# Shaping a minibinder against a Fusarium Kp4 domain protein

Target, a killer toxin Kp4 domain-containing protein from Fusarium: MRFSAVSVLACLGMLQSAAAKGINCEGSALCGDQKGFLDKVSDFITDNINGVDPNYHFSNGEHIACAGHICAFLQKTSNGASGQEVRDAILRLKNHGCKGCGSAPFIDNDVDKGELTVNYVTSTCGDGVCNGALNPKK

Starting minibinder, 76 residues: SMAYLNDPYNAMTVEERKAWAKALYKAYMKAAGRDDRRGQREVRRMYRRIDRMTKEQLLAFRNEMERRLREAKRRQ

Computed backbone of the complex, before any changes:
């Protein structure tokens, strides 16, 4: 009875690394009660008069805009993002089809390289763009 | 510090983590149809337990309540 070469061949396919998580609609289960809130957050951010200032610089975790307890903020960026990058990312997330929550990466479709996320938060800035980030051109 | 780099939970204060856990539990009880007078007493009792949880207990509770709430909402 001999068992040598077969066992070695079975192991050769095991050298795979985990795939990066890309753009997605994931978030807290509390997002499920908030259908349409991602659209509201997107509208607040991209508004021509009261939207996010394209030249503003956001840090990780700074709340950008909220609809109730559903807020946009940055995670895992190396050095934050501009208001223009935020405006572009929220549109990618909306166009992806997310309803309440989700995340849009900035680099290589990989959330671990920095993302705009929309998710449940316990402290909200109220409805609209959060303090200091309003578009001053209007 | 490196707030909010991995999981928004990790960057939260203890009070924010407790508030999130409480929000999840209350939403679960409602989704499970347990928001009557007895259920409301159970929610108040759970809030007191949440206030006494360690950091590790809070994280485990948050994760379990997220799972249960998704399950309860799927049945609706």
């Amino acid at each position: 009875m001999r068992f040598s070469a077969v066992s070695v061949l079975a192991c050769l396919g095991m050298l795979q690394s985990a795939a990066a998580k890309g753009i997605n609609c994931e978030g807290s289960a509390l997002c499920g009660d908030q259908k349409g809130f991602l659209d509201k957050v997107s509208d607040f951010i991209t508004d021509n008069i009261n939207g996010v200032d394209p030249n503003y610089h956001f840090s990780n975790g700074e709340h950008i805009a909220c609809a109730g307890h559903i807020c946009a903020f940055l995670q895992k960026t190396s050095n934050g993002a501009s208001g223009q990058e935020v405006r572009d990312a929220i549109l990618r997330l909306k166009n992806h089809g997310c309803k309440g929550c989700g995340s849009a990466p900035f680099i290589d479709n990989d959330v671990d390289k920095g993302e705009l996320t929309v998710n449940y938060v316990t402290s909200t800035c109220g409805d609209g763009v959060c303090n200091g980030a309003l578009n001053p051109k209007k | 510090s490196m707030a909010y780099l991995n999981d928004p939970y990790n960057a939260m204060t203890v009070e924010e983590r407790k508030a999130w856990a409480k929000a999840l539990y209350k939403a679960y009880m409602k989704a499970a149809g347990r928001d009557d007078r007895r259920g409301q007493r159970e929610v108040r009792r759970m809030y007191r337990r949440i206030d006494r949880m360690t950091k590790e207990q809070l994280l485990a509770f948050r994760n379990e309540m997220e799972r249960r709430l998704r399950e309860a909402k799927r049945r609706q």

The site combines target strands bearing Phe73 and Tyr120 with a loop and helix running from Gly27 to Asp33. Initially, the binder's N-terminal loop touches target Phe73, its helix 1 lies against target Leu30, Tyr120 and Thr122, and its helix 3 meets target Gly27, Ser28, Ala29 and Asp33.

All structures and binding effects here are computed, not measured. Each variant is made from, and compared with, the working design, meaning the best so far.

## The N-terminal loop and helix 1

What does P8D+W20Y do to the starting design?

Result: It is predicted to bind much more tightly and becomes the working design. Asp8 keeps proline's contact with target Phe73 and adds hydrogen bonds to target Gln75 and Asn119. Where tryptophan met only target Tyr120, Tyr20 also reaches Leu30 and Thr122 and hydrogen-bonds to Ser28. The binder repositions, and its Ser1, Tyr4 and Asp7 gain polar contacts. Either replacement could be responsible.

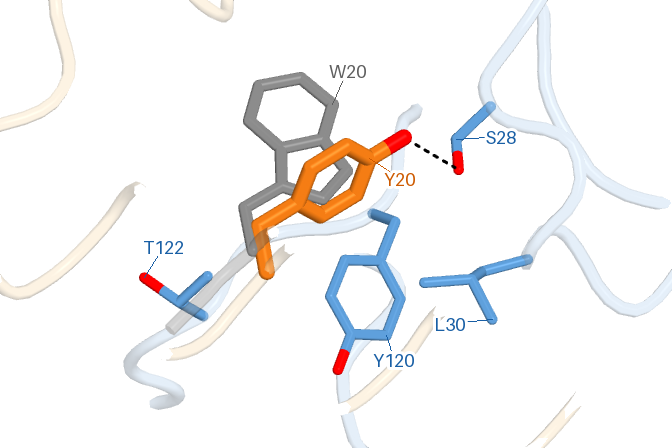
W20Y, with the old side chain gray, the new one orange, and target Ser28, Leu30, Tyr120 and Thr122 blue. In every panel, a dashed line is a polar contact in that particular model; some don't hold up in repeat predictions, and the text doesn't count them.

How does D8N+Y9I+M29L fare?

Result: This variant is predicted to bind more weakly. Asn8 stays against target Phe73 but loses aspartate's hydrogen bonds. As the binder shifts, its Asn6 gains bonds while its Asp7 loses a salt bridge to target Lys76. Binder positions 9 and 29 make no lasting contact.

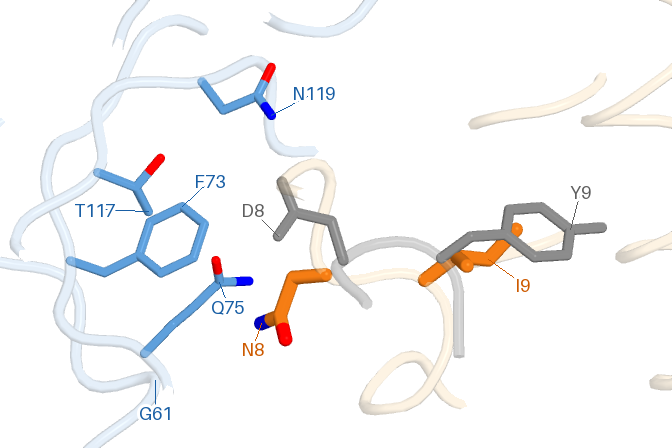
D8N+Y9I with target Phe73, Gln75 and Asn119.

What follows from D7W+A23L?

Result: Much weaker binding is predicted. Trp7 trades the salt bridge with target Lys76 for packing against Phe73 and Asn119, while binder Leu23 touches target Tyr120 as alanine did. Added bulk may explain why the binder moves and sheds loop hydrogen bonds.

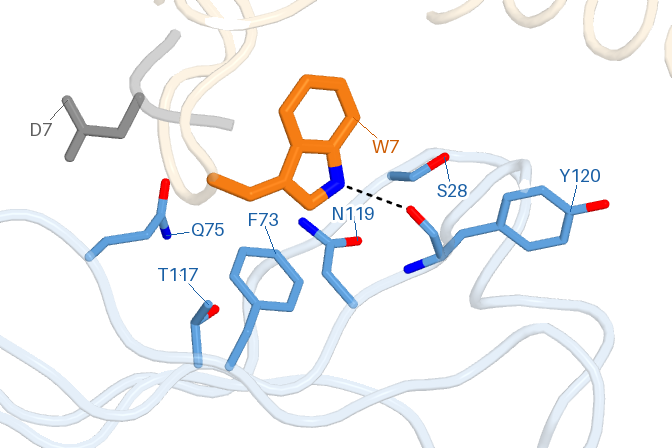
D7W near target Phe73 and Asn119, with the old binder overlaid on the new placement.

What is the effect of Y4L+D8R?

Result: The binder is predicted to bind more weakly. Leu4, lacking a hydroxyl, loses tyrosine's hydrogen bonds to the target backbone at Gly27 and Ser28, along with its packing. Arg8 lies against target Phe73, Asn119 and Val121, but bonds to Gln75 only through backbone.

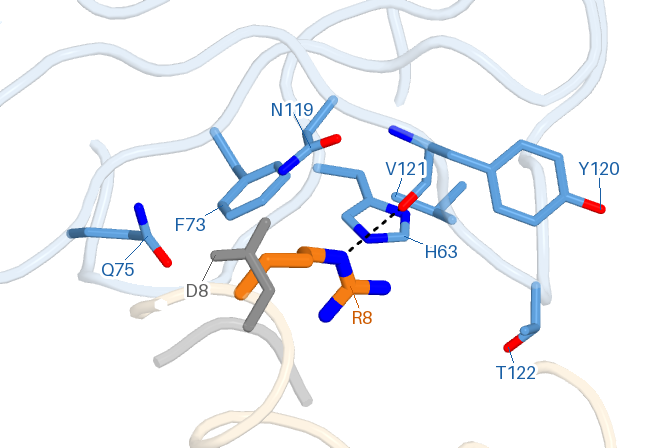
D8R with target Phe73, Gln75, Asn119 and Val121.

## The loop and the interface helices

How does D8L+L69R compare?

Result: It is predicted to bind much more weakly, and no reliable placement emerges. Leu8 cannot make aspartate's side-chain hydrogen bonds, and Arg69 puts charge where helix 3 met nonpolar target Ala29 and Leu30. Either could be costly.

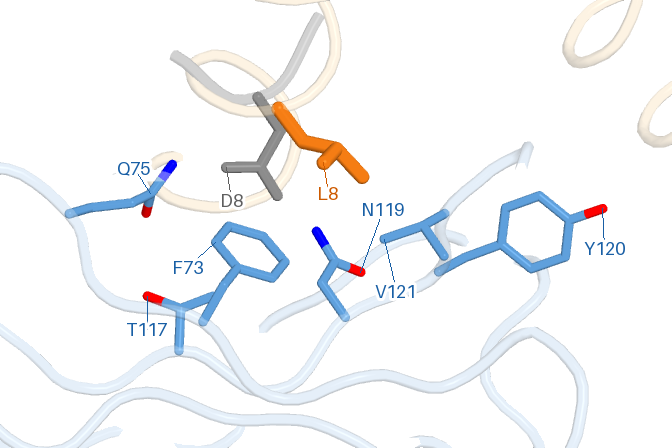
D8L overlaid on the earlier placement, near target Phe73, Gln75 and Asn119.

What happens with S1F+Y20F+E66K?

Result: Predicted binding is much weaker, and the binder's position is uncertain. Phe20 lacks the hydroxyl available to target Ser28, and Lys66 reverses the charge of a residue that bonded to the target's Ala29 backbone. Binder Ser1 had made a backbone bond with target Glu26. Their effects cannot be separated.

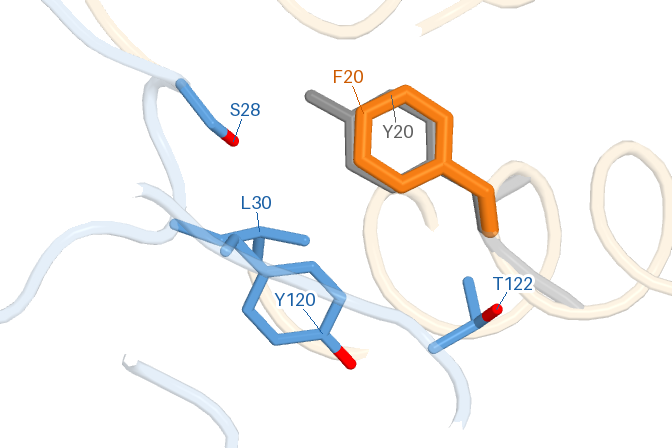
Y20F overlaid on the earlier placement, beside target Ser28, Leu30 and Tyr120.

Where does Y4K+R70A lead?

Result: The variant is predicted to bind more weakly. Lys4 exchanges tyrosine's bonds for hydrogen bonds to target Gln75, Ser103 and Thr117 and a salt bridge to Glu115. Binder Ala70 loses arginine's bond to the target's Gly27 backbone and only grazes Ala29. The gains apparently fail to cover the losses.

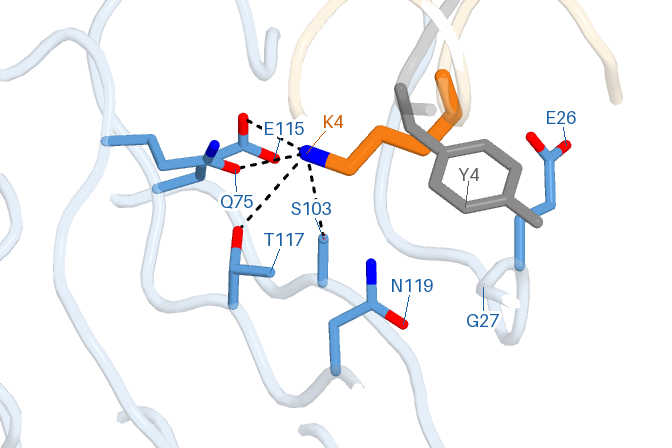
Y4K with target Glu26, Gln75, Ser103, Glu115 and Thr117.

What about D8F+L69H?

Result: This pair is predicted to bind much more weakly. Phe8 moves onto target Tyr120 and Val121, abandoning aspartate's hydrogen bonds. The more polar His69 retains target Ala29 but loses Leu30.

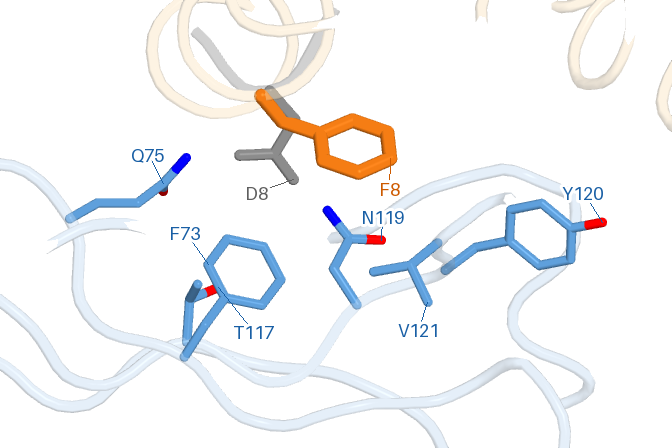
D8F with target Phe73, Tyr120 and Val121.

How does E16Y+A19Q+R70K turn out?

Result: Weaker binding is predicted. In helix 1, Tyr16 meets target Thr122 more fully than glutamate did, and Gln19 keeps alanine's contact there. Lys70 preserves the charge but loses the bond to target Gly27, as does binder Tyr4 in the shifted complex. Charge alone seems insufficient at position 70.

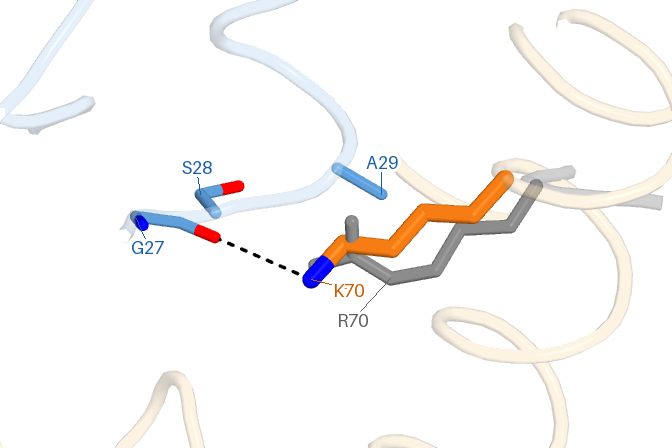
R70K beside target Gly27, Ser28 and Ala29.

What comes of D8M+R70A?

Result: It is predicted to bind much more weakly. Met8 merely brushes target Gln75 and Asn119, aspartate's former partners, and Ala70 has no stable contact. Losing polar links in both the loop and helix 3 probably contributes.

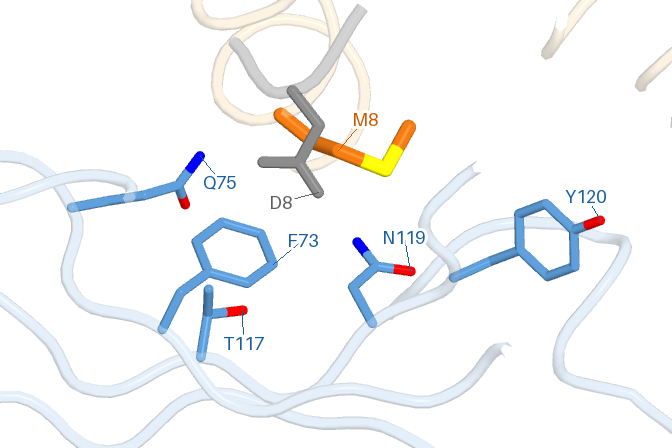
D8M with target Gln75, Asn119 and Tyr120.

## Around the target's strands and Leu30

How does D8N+Y9I+V14L fare?

Result: This variant is predicted to bind much more tightly and becomes the working design. Asn8 rests against target Phe73 and Gln75 without aspartate's hydrogen bonds. Binder Tyr4 now lies against target Lys21 and Asn24, and binder Leu5 gains a backbone bond with target Asn119. Neither Ile9 nor helix 1's Leu14 holds a target contact.

The earlier D8N+Y9I+M29L differs only at binder positions 14 and 29, so direct contacts at the replaced positions do not explain the opposite outcomes. An indirect effect on the loop is possible.

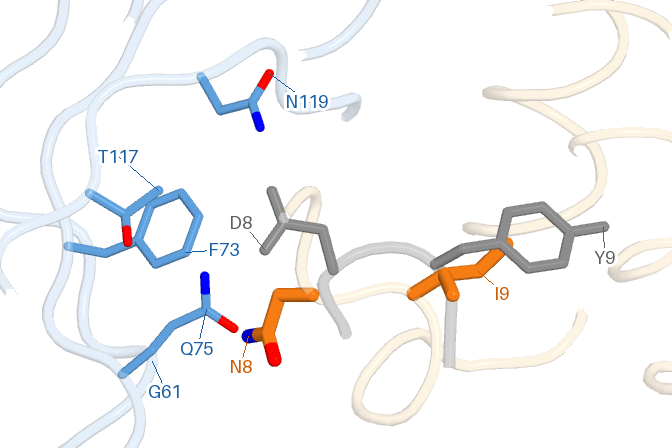
D8N+Y9I with target Phe73, Gln75 and Asn119.

What does N6D+Y20F+L69Y do?

Result: Much weaker binding is predicted, with no dependable arrangement of the complex. Binder Asn6 had hydrogen-bonded to target Gln75, Ser103, Glu115 and Thr117; aspartate lacks its amide donor and may repel Glu115. The binder also loses the Tyr20 hydroxyl and gains bulk where Leu69 met target Ala29.

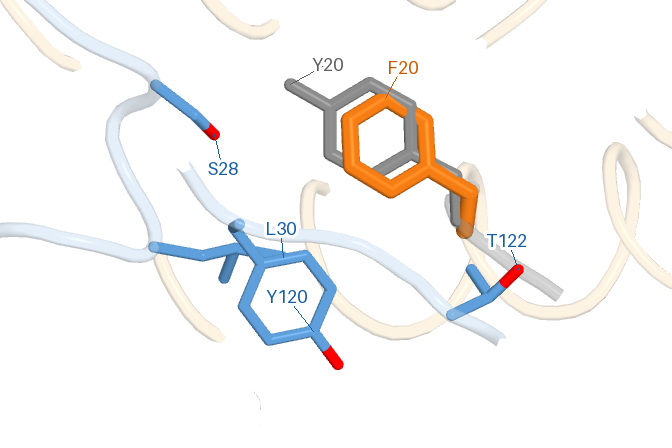
Y20F with target Ser28, Leu30, Tyr120 and Thr122.

How does A3L+L24M compare?

Result: It is predicted to bind much more weakly. Binder position 3 still has no lasting contact, and Met24 touches target Leu30 as leucine did. Yet the binder shifts, losing the recently gained Tyr4 and Leu5 contacts. The local contacts do not reveal why.

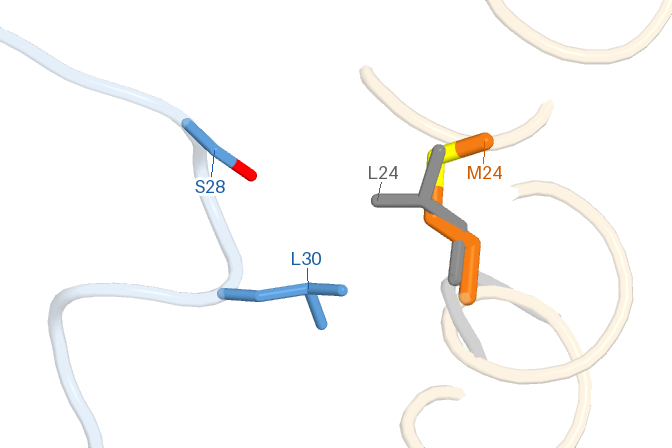
L24M beside target Ser28 and Leu30.

What follows from Y4D+N6Y+A27F?

Result: Predicted binding is much weaker. Asp4 only skims the like-charged target Glu26, and Tyr6 loses asparagine's entire hydrogen-bond network. Phe27 packs against target Leu30 and Asp33, where alanine hardly reached, but apparently cannot compensate.

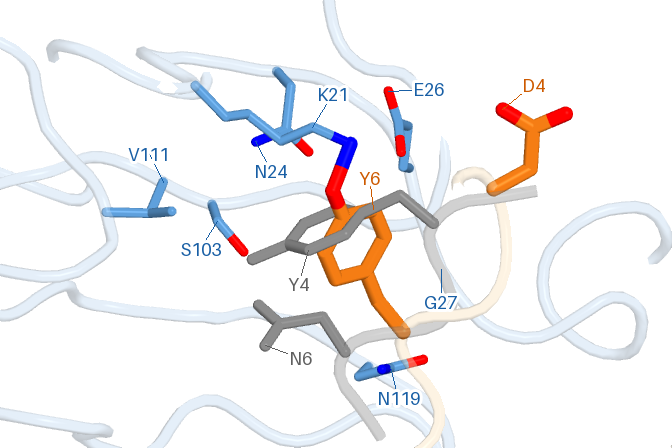
Y4D+N6Y with target Lys21, Asn24, Glu26 and Ser103.

## Target Ser28 and the adjoining helix

What is the effect of N6D+Y20F+Q40R?

Result: The binder is predicted to bind much more weakly. Its Asp6 disengages, while its Phe20 keeps tyrosine's packing but loses the bond to target Ser28. Position 40, in helix 2, has no stable contact either way, so the lost hydrogen bonds are the likelier cause.

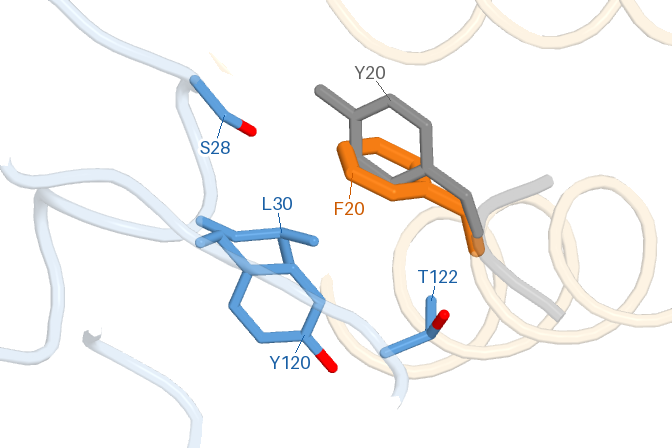
Y20F among target Ser28, Leu30, Tyr120 and Thr122.

What happens with Y20F+L69K+R70P?

Result: It is predicted to bind much more weakly, without a trustworthy placement. Besides removing the Tyr20 hydroxyl, the replacements put charge where leucine met target Ala29 and remove the arginine that bonded to target Gly27. Proline may also distort helix 3.

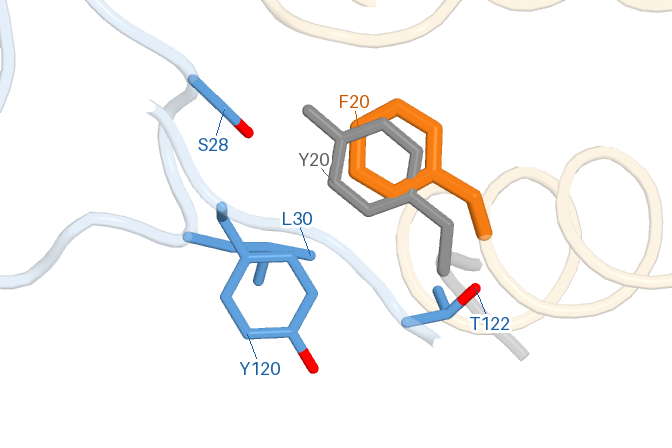
Y20F near target Ser28, Leu30 and Tyr120.

Where does N8Y+Y20E+K73R lead?

Result: Much weaker binding is predicted. Tyr8 leaves target Phe73 and Gln75 to bond with the Tyr120 backbone. Binder Glu20 scarcely reaches target Leu30 and Thr122, losing the ring's packing. Arg73 keeps lysine's salt bridge to target Asp33 and adds contact with Gly32, making the other replacements likelier causes.

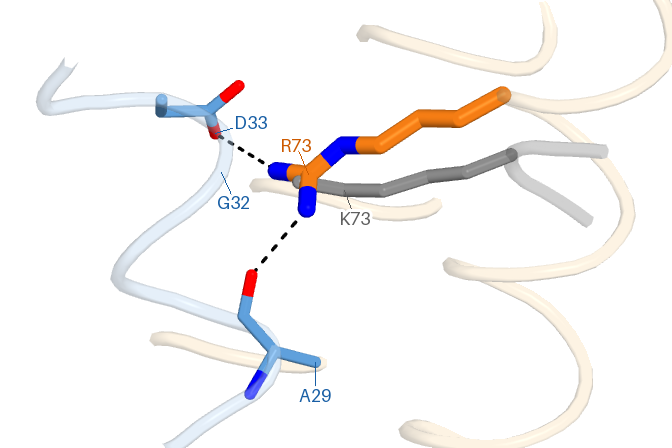
K73R beside target Ala29, Gly32 and Asp33.

## The interface as a whole

The best design carries P8N+Y9I+V14L+W20Y and is predicted to bind much more tightly than the start.

Its sequence: SMAYLNDNINAMTLEERKAYAKALYKAYMKAAGRDDRRGQREVRRMYRRIDRMTKEQLLAFRNEMERRLREAKRRQ

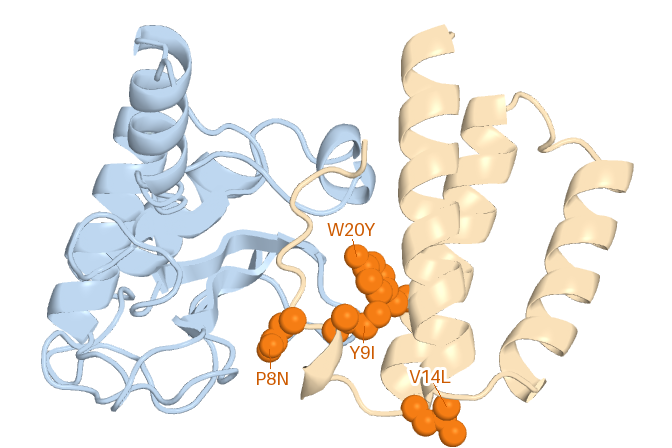
The final complex, target pale blue and binder pale orange, with side chains that differ from the start as orange spheres.

In the binder's loop, the predictions favor Tyr4 against target Lys21, Asn24 and Glu26, and a neutral amide, Asn6, bonding to the target's polar strand residues. Binder position 8 does best with a small polar side chain, asparagine or aspartate depending on context, beside target Phe73 and Gln75.

In helix 1 they favor Tyr20, offering a ring to target Leu30, Tyr120 and Thr122 and a hydroxyl to Ser28, with the binder's Ala19, Ala23 and Leu24 alongside. In helix 3 they favor nonpolar Leu69 on target Ala29, Glu66 and Arg70 bonding along target Gly27 to Ala29, and a positive residue at 73 facing target Asp33.

The predictions disfavor large residues at binder position 8, replacing Tyr4, Asn6, Leu69 or Arg70, and removing the Tyr20 hydroxyl. Because replacements always came in combination, each of these preferences remains an inference.